# Side-chain substitutions in a minibinder against a DUF1905 protein

The target was a DUF1905 domain-containing protein from Parasphingorhabdus, and the sequence used may represent one domain of it. Its binding site combined strands bearing aromatic side chains with the surrounding loops and a helical segment. The binder had 70 residues, arranged as an acidic N-terminal tail and three helices.

Target sequence: MSNHAYMITNELWTWTSENRRGNYHFLSVPDDIEKEIRTHAAVRRLELGLPTKRGWGAVKVEATIGKTVWQTSMFPGIDENAYVLPVKASVRKAEGIVVGNKVSCKLELL

Starting binder: DDDDDDEDEPFTPEMLTEAKQVLIDVARKRGVSREWVREHLEEIRGMSPDDANIFVALLLRYKLSLEEDD

Modelled complex:
Amino acid sequence: MSNHAYMITNELWTWTSENRRGNYHFLSVPDDIEKEIRTHAAVRRLELGLPTKRGWGAVKVEATIGKTVWQTSMFPGIDENAYVLPVKASVRKAEGIVVGNKVSCKLELL
Amino acid sequence: DDDDDDEDEPFTPEMLTEAKQVLIDVARKRGVSREWVREHLEEIRGMSPDDANIFVALLLRYKLSLEEDD
């Protein structure tokens, strides 16, 4: 078990651009978890001697849904939107989840 | 006609060009500087292809939300 694991439970949602560039699936990250993750990521950057608070600050994570574990990034929303976690097709197929399902996901900072 | 989900598609040079245009459009509408555009392009260039693809999708979603507000 990781020392810095977070659990989220939210509905899987989808977005498709008008340009038909893709059909993306996301879980929104609750505000309290977002704040903890942003704080932890900032501390990690300071420990590594990296600049803080530059750009959007996507955060690399290992995600777990059911039995499926994969690596991805959490992305901050642009402007005041919440962080989102992309859930790729292979994970959705393996766990049998679709848009509208409530999904529990464990996140561990990398 | 594309029946496959495209969320895991590799990032393409065309998407980088579109990302730049989207960033410029957002910067103009939000009144933020060219530095903002350059910082976000630099972040995109440092991402994996999968991450960059997702980031560009989020940028497009944000730009469209600004257009609806008008």

All structures and binding outcomes below were predicted, and none was measured. A script chose the substitutions, and each mutant was made from and compared with the working design, the best one up to that point.

## Helices 2 and 3 around target W56

The first mutant combined D5→S and F55→L. Binder D5, in the tail, touched target A89 and formed a salt bridge with target R92, while F55, in helix 3, lay against target W56 and F75. The model suggested that the pair left affinity about where it was, and neither was kept. The pose shifted and S5 made no lasting contact, but L55 reached both aromatic residues, so a smaller hydrophobic side chain seemed adequate there.

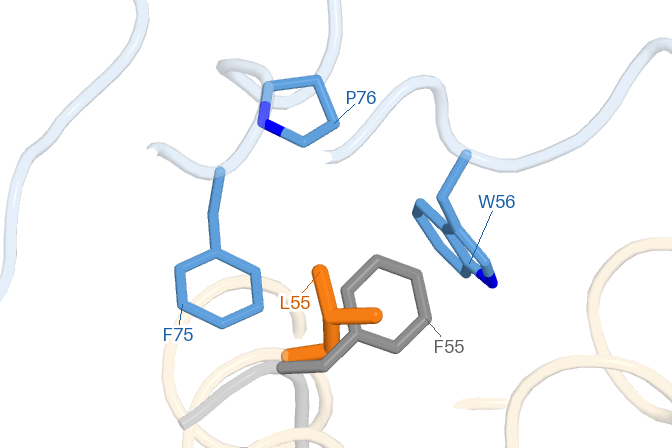
F55→L beside target W56, F75 and P76, with the old side chain in gray, the new one in orange and target residues in blue. Dashes in these pictures mark polar contacts in a single prediction; the description keeps to bonds found in a majority of the models.

H40→S replaced a helix 2 histidine that rested against target W56. It appeared beneficial to predicted binding and gave the new working design. S40 hydrogen-bonded to the backbone of target W56, and binder D51 exchanged its bond to the target S73 side chain for bonds to target T72 and the S73 backbone. A small hydroxyl side chain may have fitted the loop's exposed backbone better than a ring did.

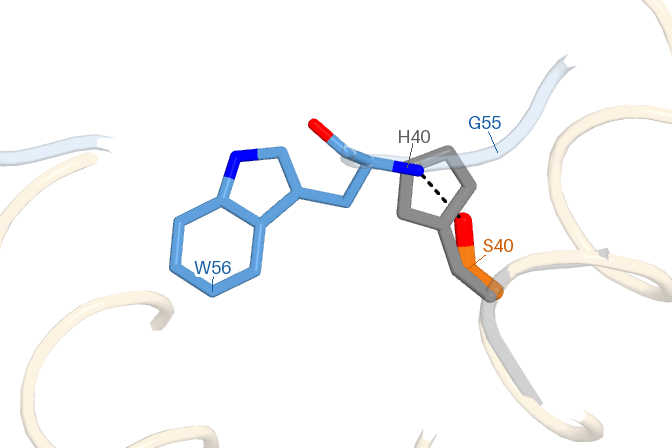
H40→S near target G55 and W56, with the old binder laid onto the new pose.

L59→M altered a helix 3 leucine that also touched target W56. With it applied, predicted binding was roughly maintained, and the working design stayed unchanged. M59 reached target I78 as well as W56, but the pose moved and binder E43 lost its packing against target G55 and G57. The gains and losses may have cancelled.

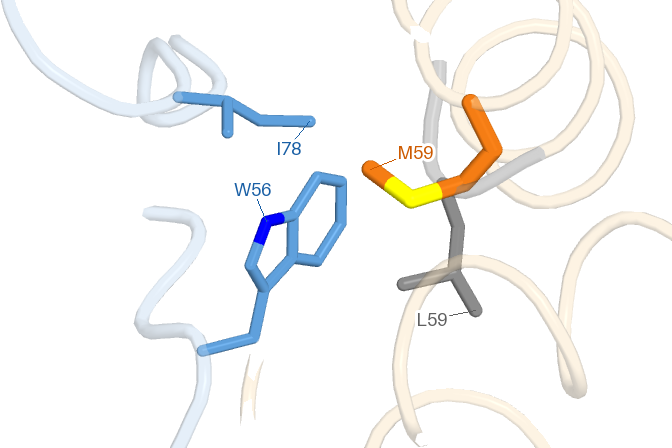
L59→M with target W56 and I78.

## Helix 3 and the target strands

A57→D put a carboxylate in place of an alanine touching target W15, R20 and Y24. In this mutant, interaction with the target was predicted to be favored, and D57 was carried forward. The aspartate stayed against target W15 and Y24 and hydrogen-bonded to target S17 and Y24. It probably helped by accepting bonds from two hydroxyl groups, which a methyl side chain could not do.

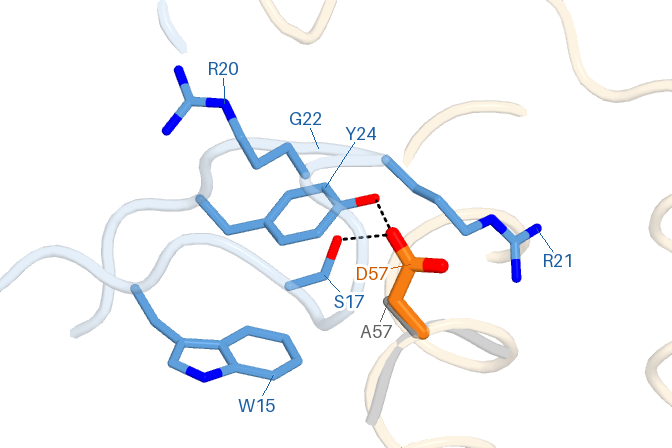
A57→D among target W15, S17, R20, R21, G22 and Y24.

F55→V shortened the side chain that now contacted target W56, A58 and F75. Taken on its own, it appeared neutral for modelled binding and was not retained. V55 no longer reached target A58 but still touched both aromatic residues, again suggesting that this position did not need a ring.

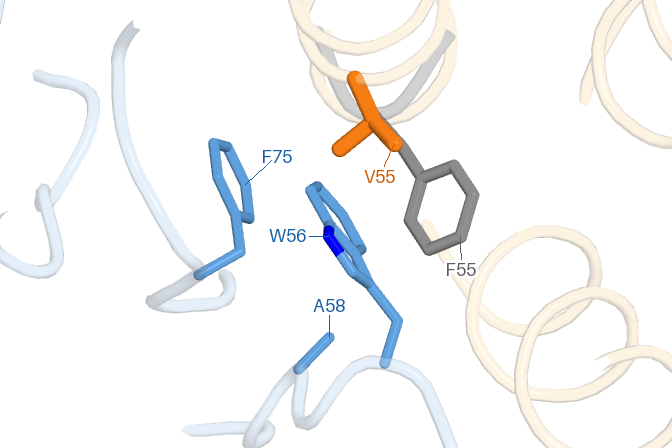
F55→V with target W56, A58 and F75.

## The target's glycine-rich loop and the binder's tail

One mutant combined M15→Y, W36→S, E43→I and L64→E. In helix 2, binder W36 lay against target G55 and W56 and bonded to the G55 backbone, while binder E43 bonded to the backbone of target G57 and A58. Binder M15 and L64 only grazed target R21 and E18, respectively. Carrying all four, the binder was predicted to bind far worse than the working design, and the set was discarded. No reliable pose emerged. Loss of helix 2's hold on the loop was a plausible cause, although no single substitution could be blamed.

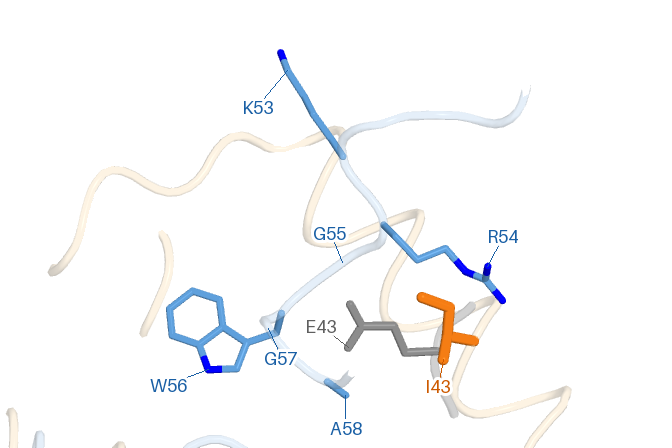
E43→I beside the target segment K53, R54, G55, W56, G57 and A58.

D3→E lengthened a tail residue that had only marginal contact with target N23. The model suggested that affinity was essentially unchanged, and the substitution was not kept. E3 found no steady partner, as might be expected near a flexible chain end.

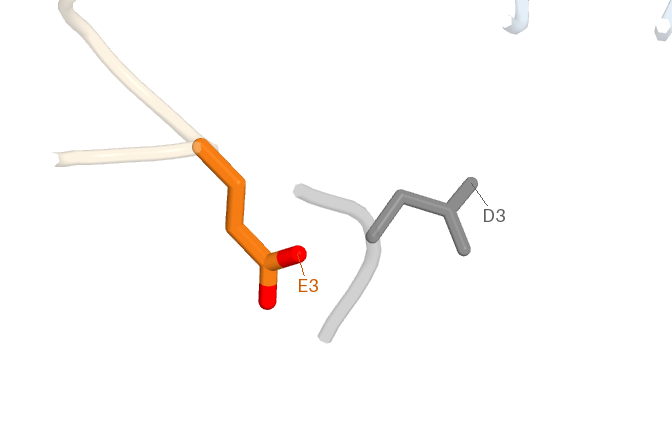
D3→E, with the old binder laid onto the new pose and no target residue close enough to be drawn.

E7→Q and E43→Q together removed two negative charges. Binder E7 lay along target K88, A89 and S90, hydrogen-bonding to the latter two, and binder E43 held the backbone of target G57 and A58. The pair appeared detrimental to predicted binding and was dropped. Q7 merely brushed target K93, while Q43 kept the bond to target A58 but traded target G57 for R54. An amide accepts hydrogen bonds less strongly than a carboxylate, which may have mattered at either position.

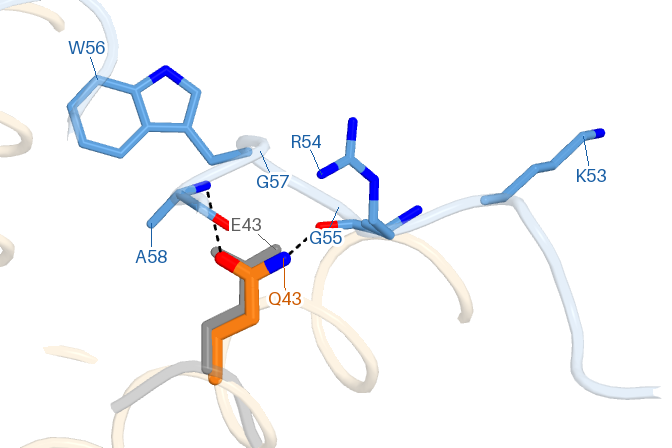
E43→Q with target K53, R54, G55, W56, G57 and A58.

E7→K reversed the charge of the same tail residue beside target K88, A89 and S90. With it applied, binding was expected to hold about level, and E7 remained in the working design. K7 bonded to the backbone of target R21, while binder D5 paired with target R92 and binder D6 bonded to the target A89 backbone. Neighboring acids thus seemed able to substitute for E7. This pointed toward position 43 as the cause of the preceding loss, without proving it.

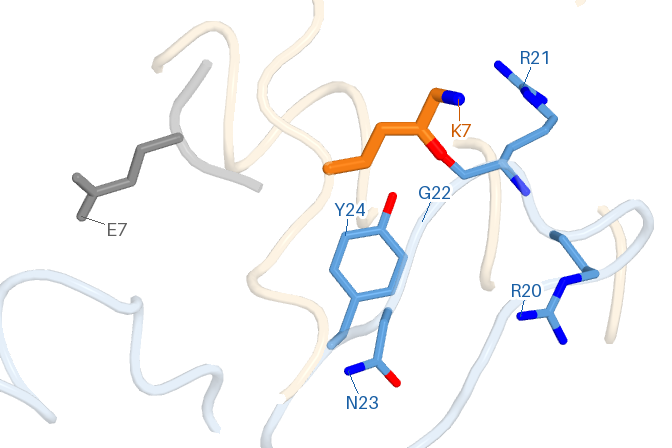
E7→K near target R20, R21, G22, N23 and Y24, with the old binder laid onto the new pose.

## The hydrophobic face of helix 3

F55→R introduced a charge where phenylalanine met target W56, A58 and F75. In this mutant, the computed interaction was disfavored, and F55 was retained. R55 still touched both aromatic residues, but packing was lost between binder L58 and target W56 and between binder E43 and target G57. Since leucine and valine had been tolerated, the likely cost was a charged group in a nonpolar environment.

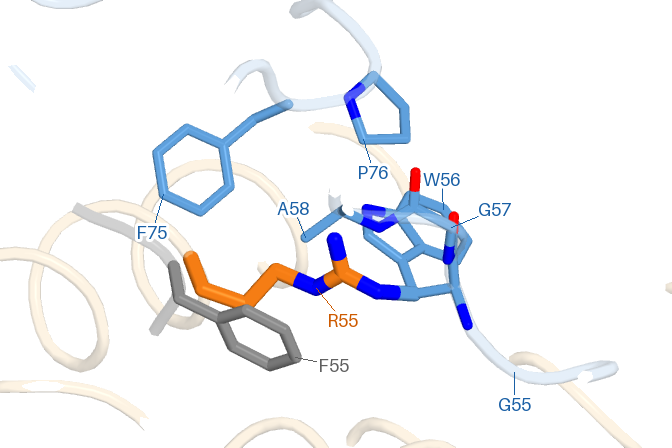
F55→R with target G55, W56, G57, A58, F75 and P76.

Another mutant combined D3→Q, S40→F, L58→V and L60→Y. Binder S40 bonded to the target W56 backbone, and binder L58 sat among target W15, F26, W56, F75 and I78. Binder D3 was at most grazing target N23, and L60 had no regular partner. Taken together, the substitutions appeared to disfavor predicted binding severely, and none was kept. The complex could not be modelled with confidence. F40 removed a hydroxyl and added bulk, and V58 shortened a central hydrophobic residue, but their effects were not separated.

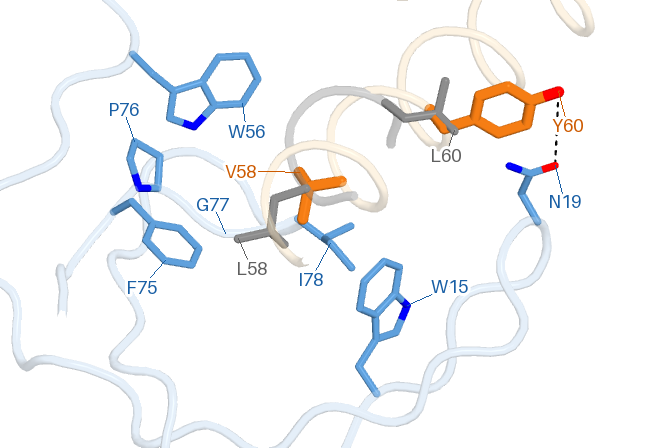
L58→V and L60→Y with target W15, N19, W56, F75, P76, G77 and I78.

F55→M and L59→M were then paired, changing the phenylalanine against target W56, A58 and F75 and the leucine against target W56. Carrying both, the binder was predicted to bind better, and it became the working design. M55 touched target W56 and F75, and M59 remained on W56. Binder L23 also reached that tryptophan, and binder E39 and E43 gained backbone bonds to target R54 and W56, respectively. Flexible methionines may have let the helices settle around the loop. L59→M had been neutral in an earlier background, but F55→M was never tested alone, so the credit stayed with the pair.

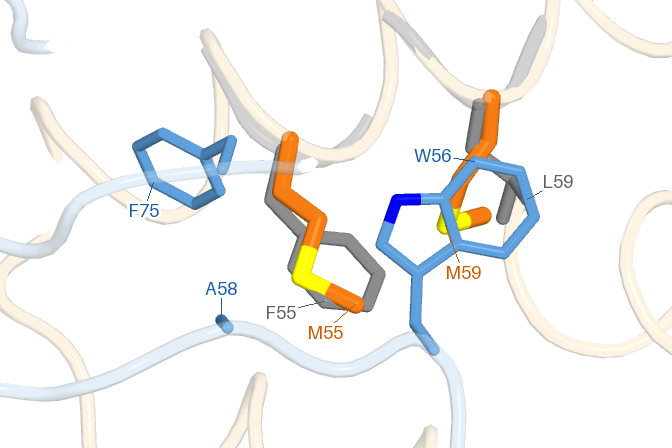
F55→M and L59→M with target W56, A58 and F75.

## The loops flanking the site

V56→L extended a helix 3 residue that scarcely reached target R20. The model suggested that affinity was higher than before, and L56 was carried forward. The leucine made steady contact with target R20, although binder E18 lost its salt bridge to that residue and binder E39 its bond to target R54. Leucine's longer reach and greater helix propensity could both have contributed.

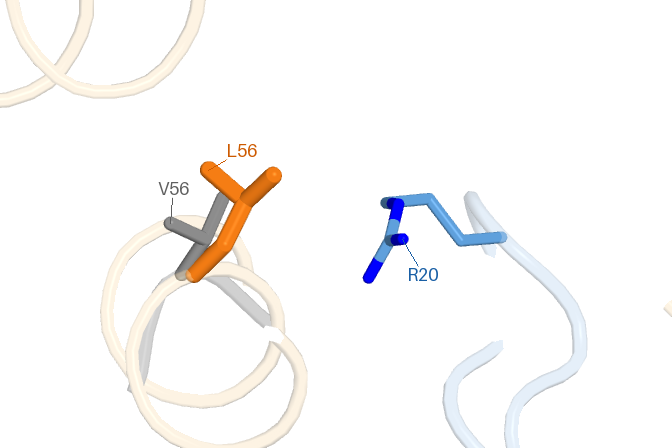
V56→L beside target R20.

The next mutant combined D6→E, E43→A, L56→I and L60→E. Binder E43 bonded along the target backbone from G55 to A58, binder L56 and L60 both lay against target R20, and binder D6 brushed target N23. The set appeared strongly detrimental to predicted binding and was rejected. E6 and A43 had no steady contacts, while I56 and E60 only skimmed target R21 and N19, respectively. The binder had lost contacts with both loops at once, which probably explained the size of the drop.

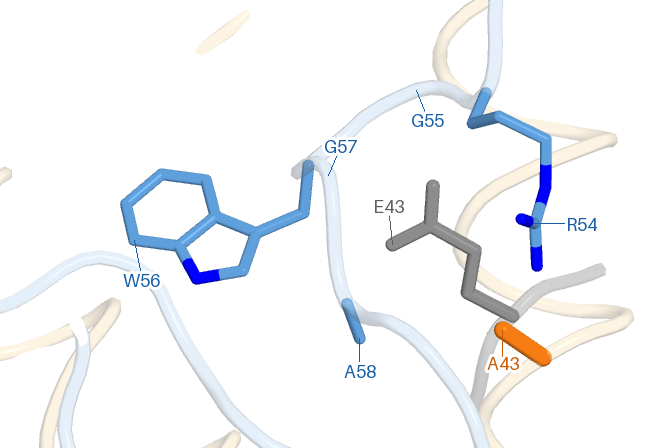
E43→A with target R54, G55, W56, G57 and A58.

W36→D replaced the helix 2 tryptophan that covered target G55 and W56 and bonded to the G55 backbone. With it applied, predicted binding was reduced, so W36 stayed. D36 formed a salt bridge with target R54, but the original contacts disappeared, as did the packing of binder E43 against target G57. A probably exposed ion pair seemed a poor exchange for the indole's broad surface and hydrogen-bond donor.

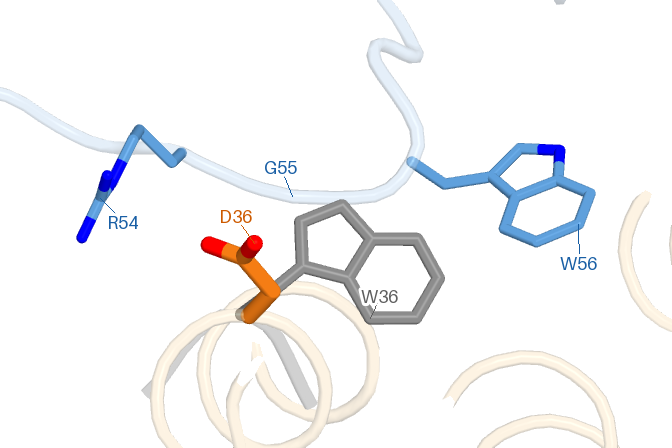
W36→D with target R54, G55 and W56.

D3→E, D50→L, I54→V and L64→R were introduced together. In helix 3, binder D50 barely reached target K88, and binder I54 sat among target Y24, F26, F75 and P86. Binder D3 and L64 had no stable contacts. In this mutant, interaction was predicted to be favored, and all four were kept. L50 lay against target Y24 and K88, V54 preserved the isoleucine's contacts, and R64 formed a salt bridge with target E18 and a hydrogen bond to target N19. E3 remained unengaged. The new contacts at both ends of helix 3 were the likeliest source of the gain, though neither was isolated.

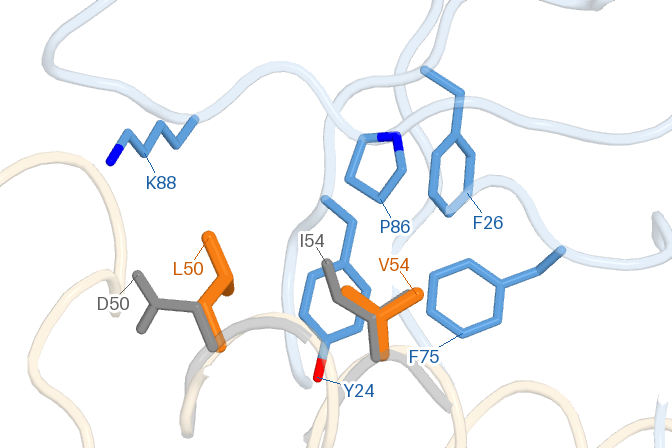
I54→V and D50→L with target Y24, F26, F75, P86 and K88.

## The overall interface

That last mutant was the best design overall, with a confidently modelled interface and far better predicted binding than the starting binder. It carried D3→E, H40→S, D50→L, I54→V, F55→M, V56→L, A57→D, L59→M and L64→R.

Final binder: DDEDDDEDEPFTPEMLTEAKQVLIDVARKRGVSREWVRESLEEIRGMSPLDANVMLDLMLRYKRSLEEDD

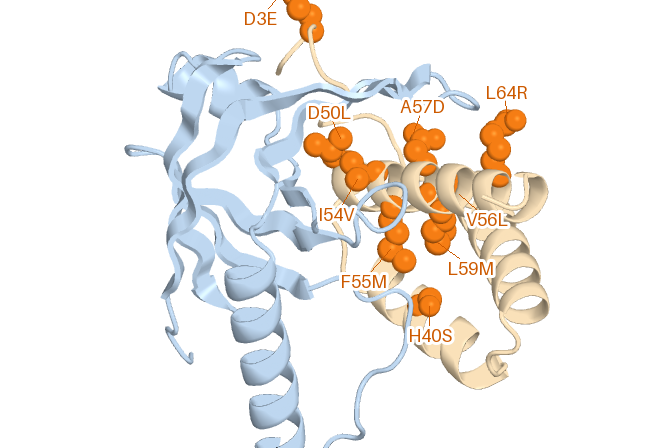
The whole final complex, with the target in pale blue, the binder in pale orange and side chains that differ from the start as orange spheres.

The predictions favored a nonpolar face on helix 3, with binder V54, M55, L58 and M59 covering the patch formed by target W15, Y24, F26, W56, F75, I78 and P86. Position 55 accepted several hydrophobic shapes, and methionine there did best in company with M59. Beside this face, the models preferred aspartate at binder position 57 for the hydroxyls of target S17 and Y24, and leucine at position 56 against target R20. Binder L50 and R64 extended the interface, with support only as part of a group.

At the target's G55–A58 loop, the predictions favored side chains that bond to backbone: tryptophan at binder position 36, a small serine at 40 and glutamate at 43. Every mutant that replaced E43 was predicted to be worse, though each carried other substitutions too. The tail was comparatively tolerant. The models argued against arginine at binder position 55 and against trading W36 for a salt bridge, and, less certainly, against bulk at position 40 or a shorter side chain at 58.